Scientist: The target is a DUF4232 domain-containing protein from Streptosporangiales, possibly just one domain of it: MKALIVTGAMLGTIAAATVPAQAAGAQAEAQPVQCTAGRLKAQVGRIDPAAGNRFAPLVLTNVSGRSCWTRGFVGLIMIDAHRDALTTRVRRDGPAGPRVVLAPGGRAVARLHWGAVETGAETSCPAPSGLLVIPPDERAFLDIPFKADRVCDHGLIRVGPLKKG

The starting binder is a nanobody: QVQLVESGGGLVQAGGSLRLSCAASGLTFSSSATGWFRQAPGKEREFVAAISTRGSTYYADSVKGRFTISRDNSKNTQYLQMNSLKPEDTAVYYCAAVEYDPGEEERFALYWGQGTQVTVSS

Backbone model:
């Protein structure tokens, strides 16, 4: 039985002794973190009426000193003048887009759409004066002004995906 | 049925400290966004501090550096440590929690505690 092992010449360059020190830490610093509520400021822009419909941009601004990313859809709770929660139903409008990277001062925008006309047997509609905004993936809240006469269909707000503004 | 029960309020001299607690039943703080709000006489209820489901914290500018929010998931309780108290911090302090209800349409429910009085004397 032959135990023949192939002898490679080895110019041993085992100079592999200089494995480049690819420190995992250095590569981790290249990735921005996800935007959390503490890095964001929210505001609702101008409400545009259109025949019983209302549209407004919800603008999230990165107010931290570092880039962060966001993706997907916000959660919302309407609040009345006494700070009590109003019935709020959030429907995602369209597919989630790609991640949006926000440099310091950068903005992401979600389109808000709701109806201002009673539906079915509805006799009154929620009338908010504030809005809690819940950023995607990590549940936290931002508390902002939001005044609208009525958000009908039992507080239904359609929310578009966050896009770079 | 959700209940949020606050404790730890009281009278304290300016410069002093208090620690507020809020224990929850009927919801789980580790999967909820939670925080503290306050309402001084004649003013609107205002945001004080919040802690996210992943443990990120943020604060109103008026309390930053003096107040610390934290959560103990094993006790289903959140805390607000209030240091360097000023007369302007006098208010009823409310525990708040937001629960996620993933139905056909996403819903979030906001719950309030009954409030605990904090009075800071000069």
């Amino acid at each position: 039985m032959k135990a023949l092992i192939v002898t490679g010449a080895m110019l041993g360059t085992i100079a592999a002794a200089t494995v480049p020190a690819q420190a995992a830490g250095a590569q981790a610093e290249a990735q921005p973190v996800q935007c959390t509520a503490g890095r964001l400021k929210a505001q609702v822009g101008r409400i545009d009426p259109a025949a019983g419909n209302r549209f407004a941009p919800l603008v999230l601004t990165n107010v931290s000193g570092r880039s962060c990313w966001t993706r997907g859809f916000v959660g919302l709770i309407m609040i009345d003048a006494h700070r009590d929660a109003l019935t709020t139903r959030v429907r995602r409008d369209g597919p989630a887009g790609p991640r949006v990277v926000l440099a310091p001062g950068g903005r992401a925008v979600a389109r808000l759409h709701w109806g201002a006309v009673e539906t079915g047997a509805e006799t009154s509609c929620p009338a908010p004066s504030g809005l809690l905004v819940i950023p995607p993936d990590e549940r936290a809240f931002l508390d902002i002004p939001f005044k609208a006469d009525r958000v009908c269909d039992h507080g239904l707000i359609r929310v578009g995906p966050l896009k770079k503004g | 049925q959700v209940q949020l029960v606050e404790s730890g309020g009281g009278l304290v001299q300016a410069g002093g400290s208090l620690r507020l607690s809020c224990a929850a039943s009927g919801l789980t703080f580790s999967s909820s966004a939670t925080g503290w709000f306050r309402q001084a006489p004649g003013k609107e209820r205002e945001f004080v501090a919040a802690i996210s489901t992943r443990g990120s914290t943020y604060y109103a500018d008026s309390v930053k550096g003096r107040f610390t929010i934290s959560r103990d998931n094993s006790k289903n309780t959140q805390y607000l440590q209030m240091n360097s108290l000023k007369p302007e911090d006098t208010a009823v302090y409310y525990c708040a929690a937001v629960e996620y209800d993933p139905g056909e349409e996403e819903r979030f429910a906001l719950y309030w505690g009954q409030g605990t009085q904090v009075t800071v004397s000069s």

How does it sit?

Colleague: All structures and binding effects here come from computation, not measurement. Numbering is sequential along each chain, not an antibody scheme. The binder's Ala33, Phe37, Phe47, Ala50 and Val98 surround target Phe141, while CDR2 meets target Glu138 and Arg139. CDR3 covers the target's strands, including hydrophobic Ile77, Leu132 and Ile134, and reaches its Arg89 and Arg92.

Scientist: What does L110I do? The binder's Leu110 rests against target Ala85 and Leu132.

Colleague: Predicted binding is greatly reduced, and the mutant has no reliable pose. Isoleucine is just as hydrophobic but branches nearer the backbone, so shape probably matters here.

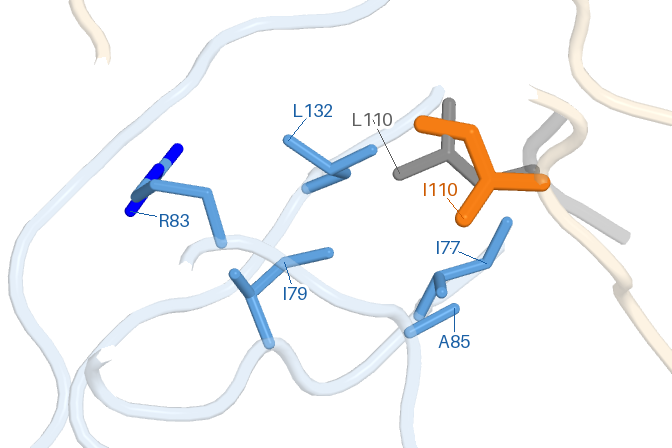
L110I near target Ala85 and Leu132, with the old side chain gray, the new one orange and target residues blue. Each close-up shows one of several predicted models, with close polar atoms joined by dashes; a bond that most other predictions lack is treated as absent in the text.

Scientist: And S31M, Y58L and F108L? Ser31 grazes target Arg139, Tyr58 lies on target Ala37 and Gly38, and Phe108 covers target Gly75, Ile77 and Ile134.

Colleague: Computed binding goes down. Met31 makes a backbone hydrogen bond to target Arg139, Leu58 shifts to target Leu142, and Leu108 keeps the old contacts, adding target Leu76. Losing two broad aromatic faces may be costly, but the substitutions can't be separated.

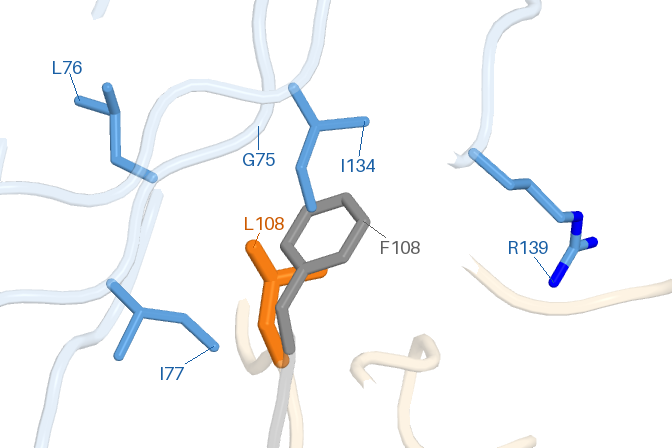
F108L beside target Gly75, Leu76, Ile77 and Ile134.

Scientist: How about Y100Q, where the tyrosine leans on target Arg139?

Colleague: Predicted binding is improved, and this becomes the working design. Gln100 still touches that arginine. The binder's Glu105 trades its salt bridge with target Arg89 for one with Arg92, and Glu106 loses a backbone hydrogen bond to target Val90. A slimmer polar side chain may let CDR3 settle differently.

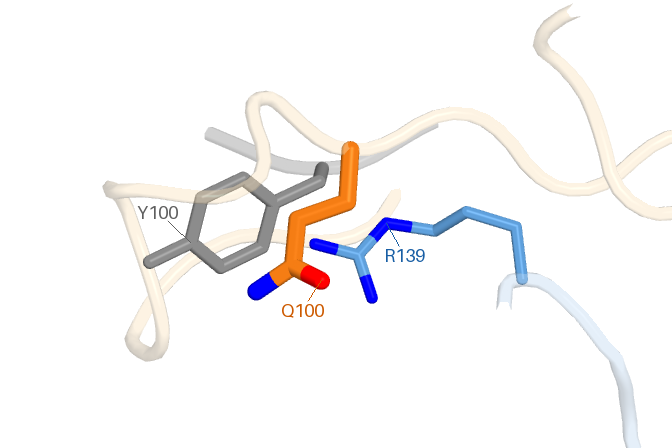
Y100Q next to target Arg139.

Scientist: Take S56P, E105H and E106F. Ser56 skims target Thr36 and Glu138, Glu105 pairs with target Arg92, and Glu106 touches target Val90.

Colleague: Computed binding goes down sharply, with no dependable pose. Removing two negative charges beside the target's arginines is a plausible cause, though proline could also distort CDR2.

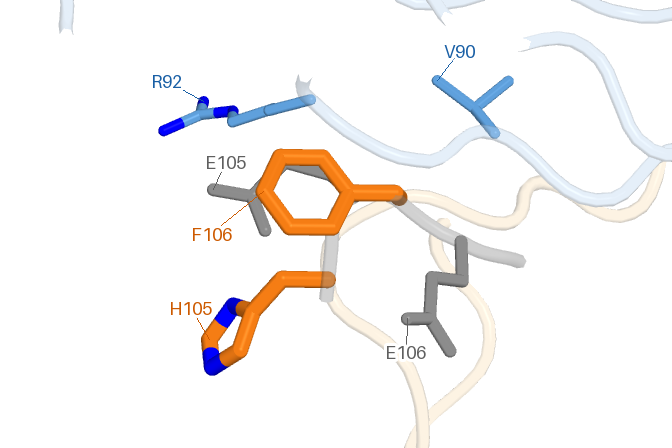
E105H and E106F laid onto the earlier pose, near target Val90 and Arg92.

Scientist: What of S31T, E99R and E105D? Ser31 brushes target Arg139, Glu99 has no lasting contact, and Glu105 bridges to target Arg92.

Colleague: There is a large reduction in predicted binding. Thr31 and Arg99 add no contacts. Asp105 pairs with target Arg89 and Arg91 instead, and Glu106 regains its backbone bond to target Val90. The shorter acid may reposition the loop, or the charge reversal at 99 may unsettle it.

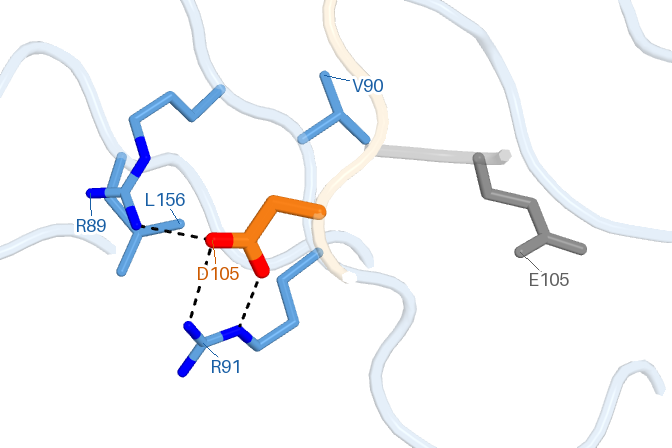
E105D near target Arg89, Val90 and Arg91, with the old binder laid onto the new pose.

Scientist: Suppose we have R54G, Q100S and P102S. Arg54 hydrogen-bonds to target Gln34 and the backbone of target Asp137, Gln100 touches target Arg139, and Pro102 has no stable partner.

Colleague: Computed binding goes far down. Ser100 hydrogen-bonds to target Arg139, but Gly54 and Ser102 hold nothing. The binder's Ser52 and Thr53 each lose a hydrogen bond too, suggesting a loosened CDR2.

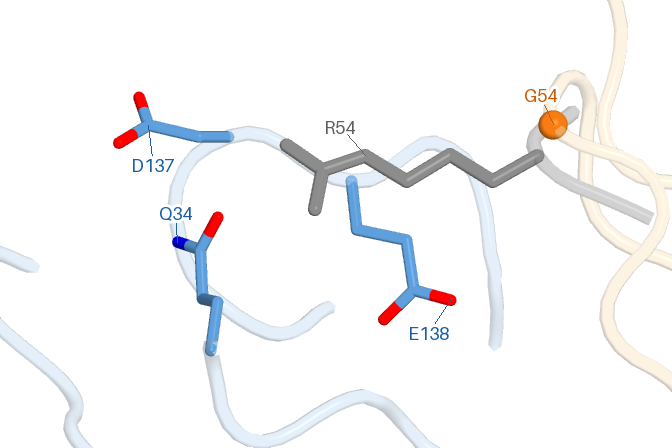
R54G beside target Gln34, Asp137 and Glu138.

Scientist: What about L110V, at the leucine touching target Ala85 and Leu132?

Colleague: Predicted binding is much reduced, and no convincing pose emerges. Valine branches early, like isoleucine, and is shorter, so it probably cannot fill leucine's place.

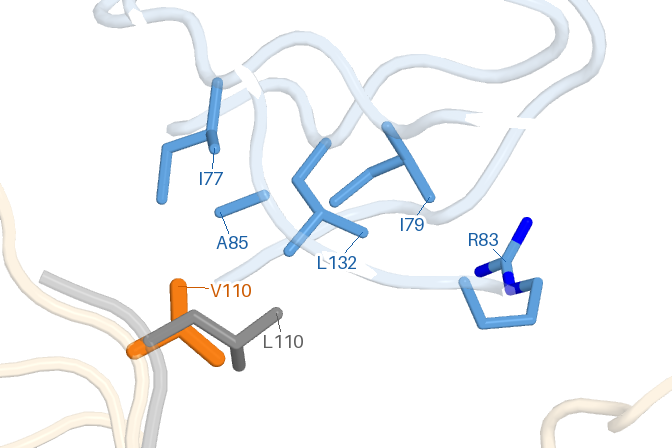
L110V laid onto the earlier pose, near target Ala85 and Leu132.

Scientist: Consider S52F, T53Y and D101P. Ser52 hydrogen-bonds to target Glu138 and touches Ala140, Thr53 bonds to the backbone of target Arg139, and Asp101 makes no steady contact.

Colleague: Computed binding goes down heavily, leaving the pose uncertain. Two rings may be too bulky where CDR2 hugs the target's loop, although Pro101 could also bend CDR3.

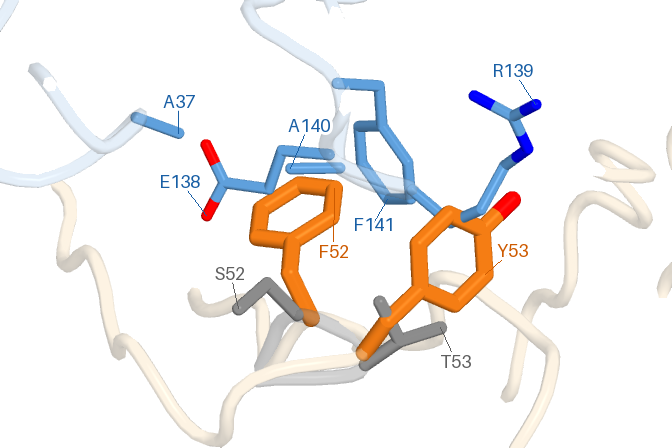
S52F and T53Y laid onto the earlier pose, near target Glu138, Arg139 and Ala140.

Scientist: And T53Y with E106Y and L110M? The old residues meet target Arg139, Val90, and the Ala85 and Leu132 pair, respectively.

Colleague: Again predicted binding is greatly reduced, without a trustworthy pose. The tyrosines may crowd the interface, or flexible methionine may fit less snugly than leucine. None can be singled out.

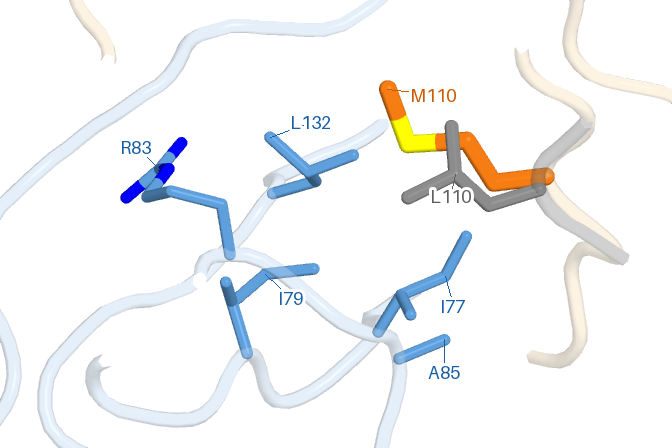
L110M laid onto the earlier pose, near target Ala85 and Leu132.

Scientist: How do V98I, Q100R and E105P fare? Val98 sits against target Ile77 and Phe141, Gln100 against target Arg139, and Glu105 pairs with target Arg92.

Colleague: Computed binding goes down steeply, and the binder finds no clear placement. Adding an arginine and removing an acid could repel this arginine-rich surface, while isoleucine may overfill its space.

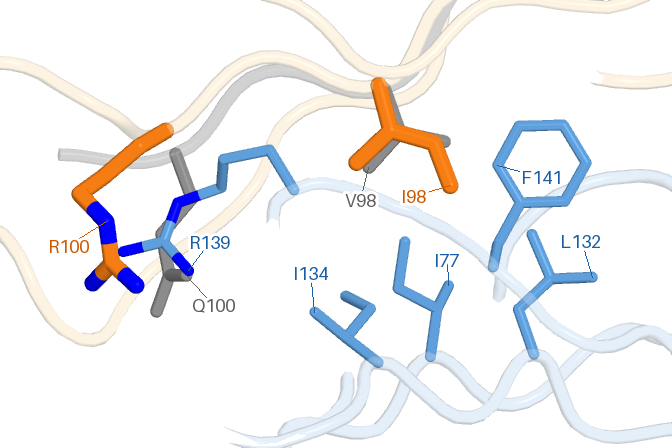
V98I and Q100R laid onto the earlier pose, near target Ile77, Arg139 and Phe141.

Scientist: Pro102 has no steady target contact. What happens with P102Y?

Colleague: Predicted binding is reduced by a wide margin. Tyr102 gains a hydrogen bond to target Arg139, but Thr53 loses one to that residue's backbone, and Glu105 turns to target Arg89 and Arg91. Proline may help by holding CDR3 in shape.

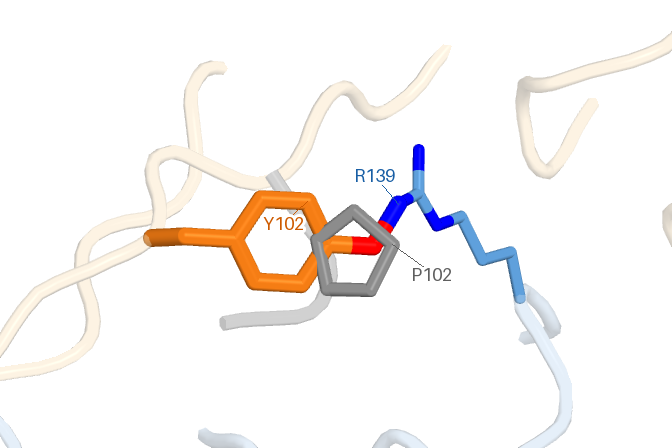
P102Y near target Arg139, with the old binder laid onto the new pose.

Scientist: What about S31T, S32A and A109S? Both serines just brush target Arg139, and Ala109 has no regular contact.

Colleague: Computed binding goes up, and all three carry into the working design. Thr31 still brushes target Arg139, Ala32 has no steady contact, and Ser109 grazes target Ile77. Thr53 even loses a hydrogen bond to the target's backbone. The contacts don't explain the gain.

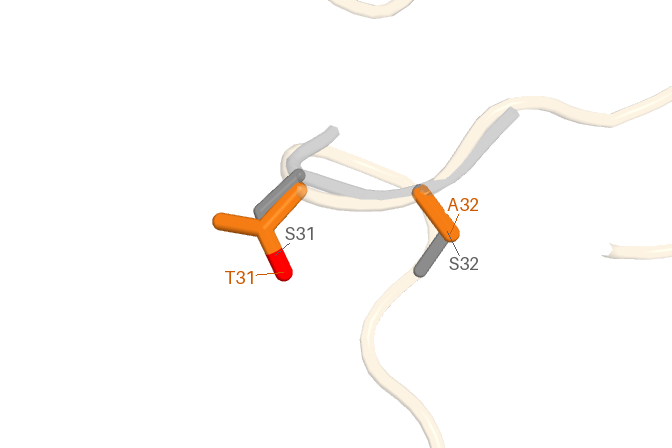
S31T and S32A, with no target residue close enough to be drawn.

Scientist: And R54G alone, at the arginine bonded to target Gln34 and Asp137?

Colleague: Predicted binding is strongly reduced. Glycine loses both hydrogen bonds, and the binder's Phe108 slips off target Arg139. This substitution suffices by itself, probably because the long arginine anchors CDR2.

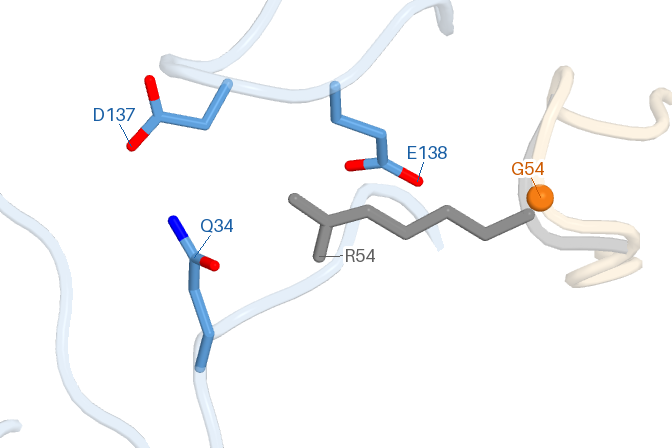
R54G near target Gln34, Asp137 and Glu138.

Scientist: What if R54G comes with Q100S and E105D? Besides those Arg54 bonds, Gln100 now hydrogen-bonds to target Arg139, and Glu105 pairs with target Arg92.

Colleague: Computed binding goes well down from the working design. Ser100 keeps the hydrogen bond, but Gly54 holds nothing. Asp105 moves to target Arg89 and Arg91, and the binder's Arg107 approaches the like-charged target Arg89. Losing Arg54 could be explanation enough.

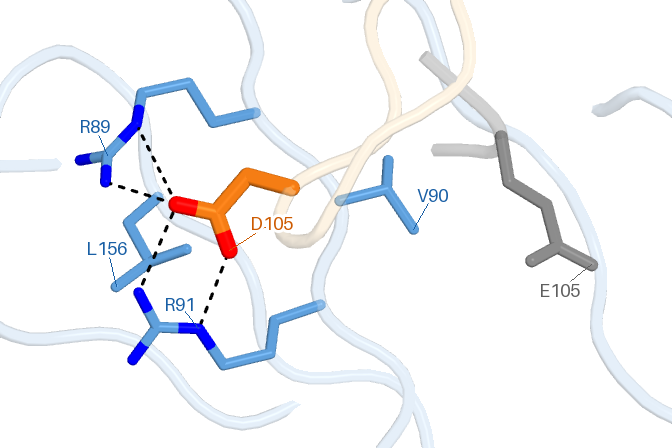
E105D beside target Arg89, Val90 and Arg91, with the old binder laid onto the new pose.

Scientist: How does F108I do? Phe108 now spans target Ile77, Ile134 and Arg139.

Colleague: Predicted binding is greatly reduced, with no settled pose. Together with the leucine mutant, this suggests that the patch suits a flat ring better than a branched aliphatic chain.

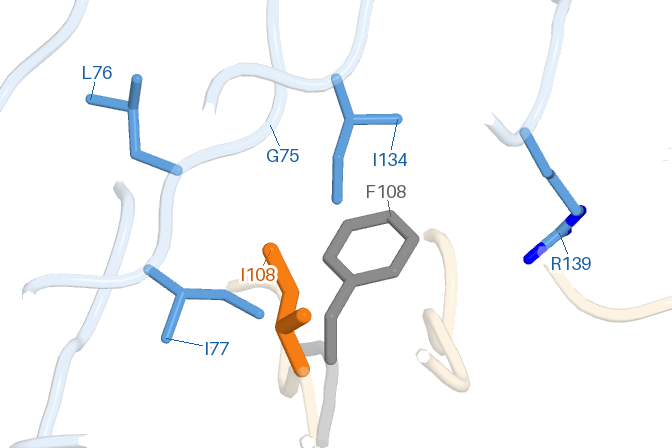
F108I near target Ile77, Ile134 and Arg139.

Scientist: Take A32L, G35F and A50V. Ala32 has no steady contact, Gly35 grazes target Phe141, and Ala50 sits against it.

Colleague: Computed binding goes a long way down, and the pose is unreliable. All three add bulk, and those at 35 and 50 may fill the hollow that receives target Phe141.

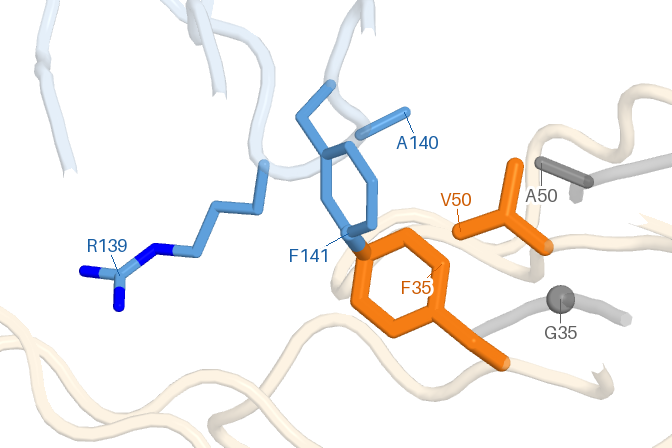
G35F and A50V near target Arg139, Ala140 and Phe141.

Scientist: And S52T, where the serine lies against target Glu138?

Colleague: The result is a large reduction in predicted binding. Thr52 keeps that contact, but Thr53 loses its backbone bond to target Arg139, Phe108 leaves that arginine, and Glu105 loses its salt bridge with target Arg92. One extra methyl group seems enough to disturb a tight fit.

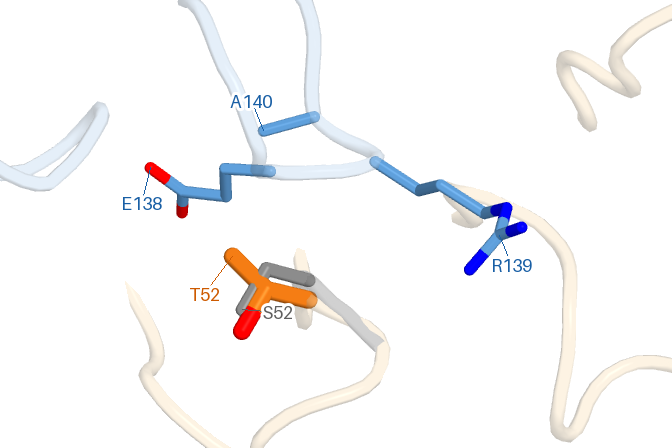
S52T beside target Glu138, Arg139 and Ala140.

Scientist: Which design is best overall?

Colleague: The one carrying S31T, S32A, Y100Q and A109S. Its predicted binding is greatly improved over the start, and its modelled interface is confident. Its sequence is: QVQLVESGGGLVQAGGSLRLSCAASGLTFSTAATGWFRQAPGKEREFVAAISTRGSTYYADSVKGRFTISRDNSKNTQYLQMNSLKPEDTAVYYCAAVEQDPGEEERFSLYWGQGTQVTVSS

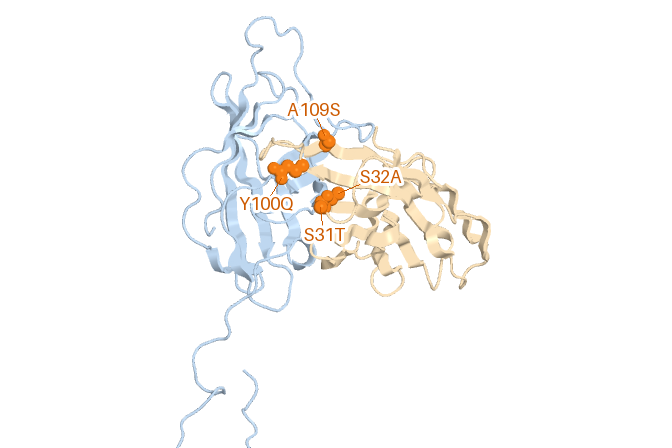
The final complex, with the target pale blue, the binder pale orange and side chains differing from the start as orange spheres.

Scientist: So what does this target want?

Colleague: The predictions favor a pocket for target Phe141, lined by the binder's Phe37, Phe47, Tyr58 and Val98, with small residues at 33, 35 and 50 apparently leaving room. Along the target's loop, they favor small Ser52, a backbone bond from Thr53, glutamine over tyrosine at 100, and Arg54 reaching target Gln34 and Asp137. The target's hydrophobic strands suit aromatic Phe108 and leucine at 110, while its Arg92 pairs with the binder's Glu105 and Glu106.

They disfavor early branching at 52, 108 and 110, glycine at 54 and tyrosine in place of Pro102. Less certainly, since those substitutions come in groups, avoid crowding the Phe141 pocket or making CDR3 more positive.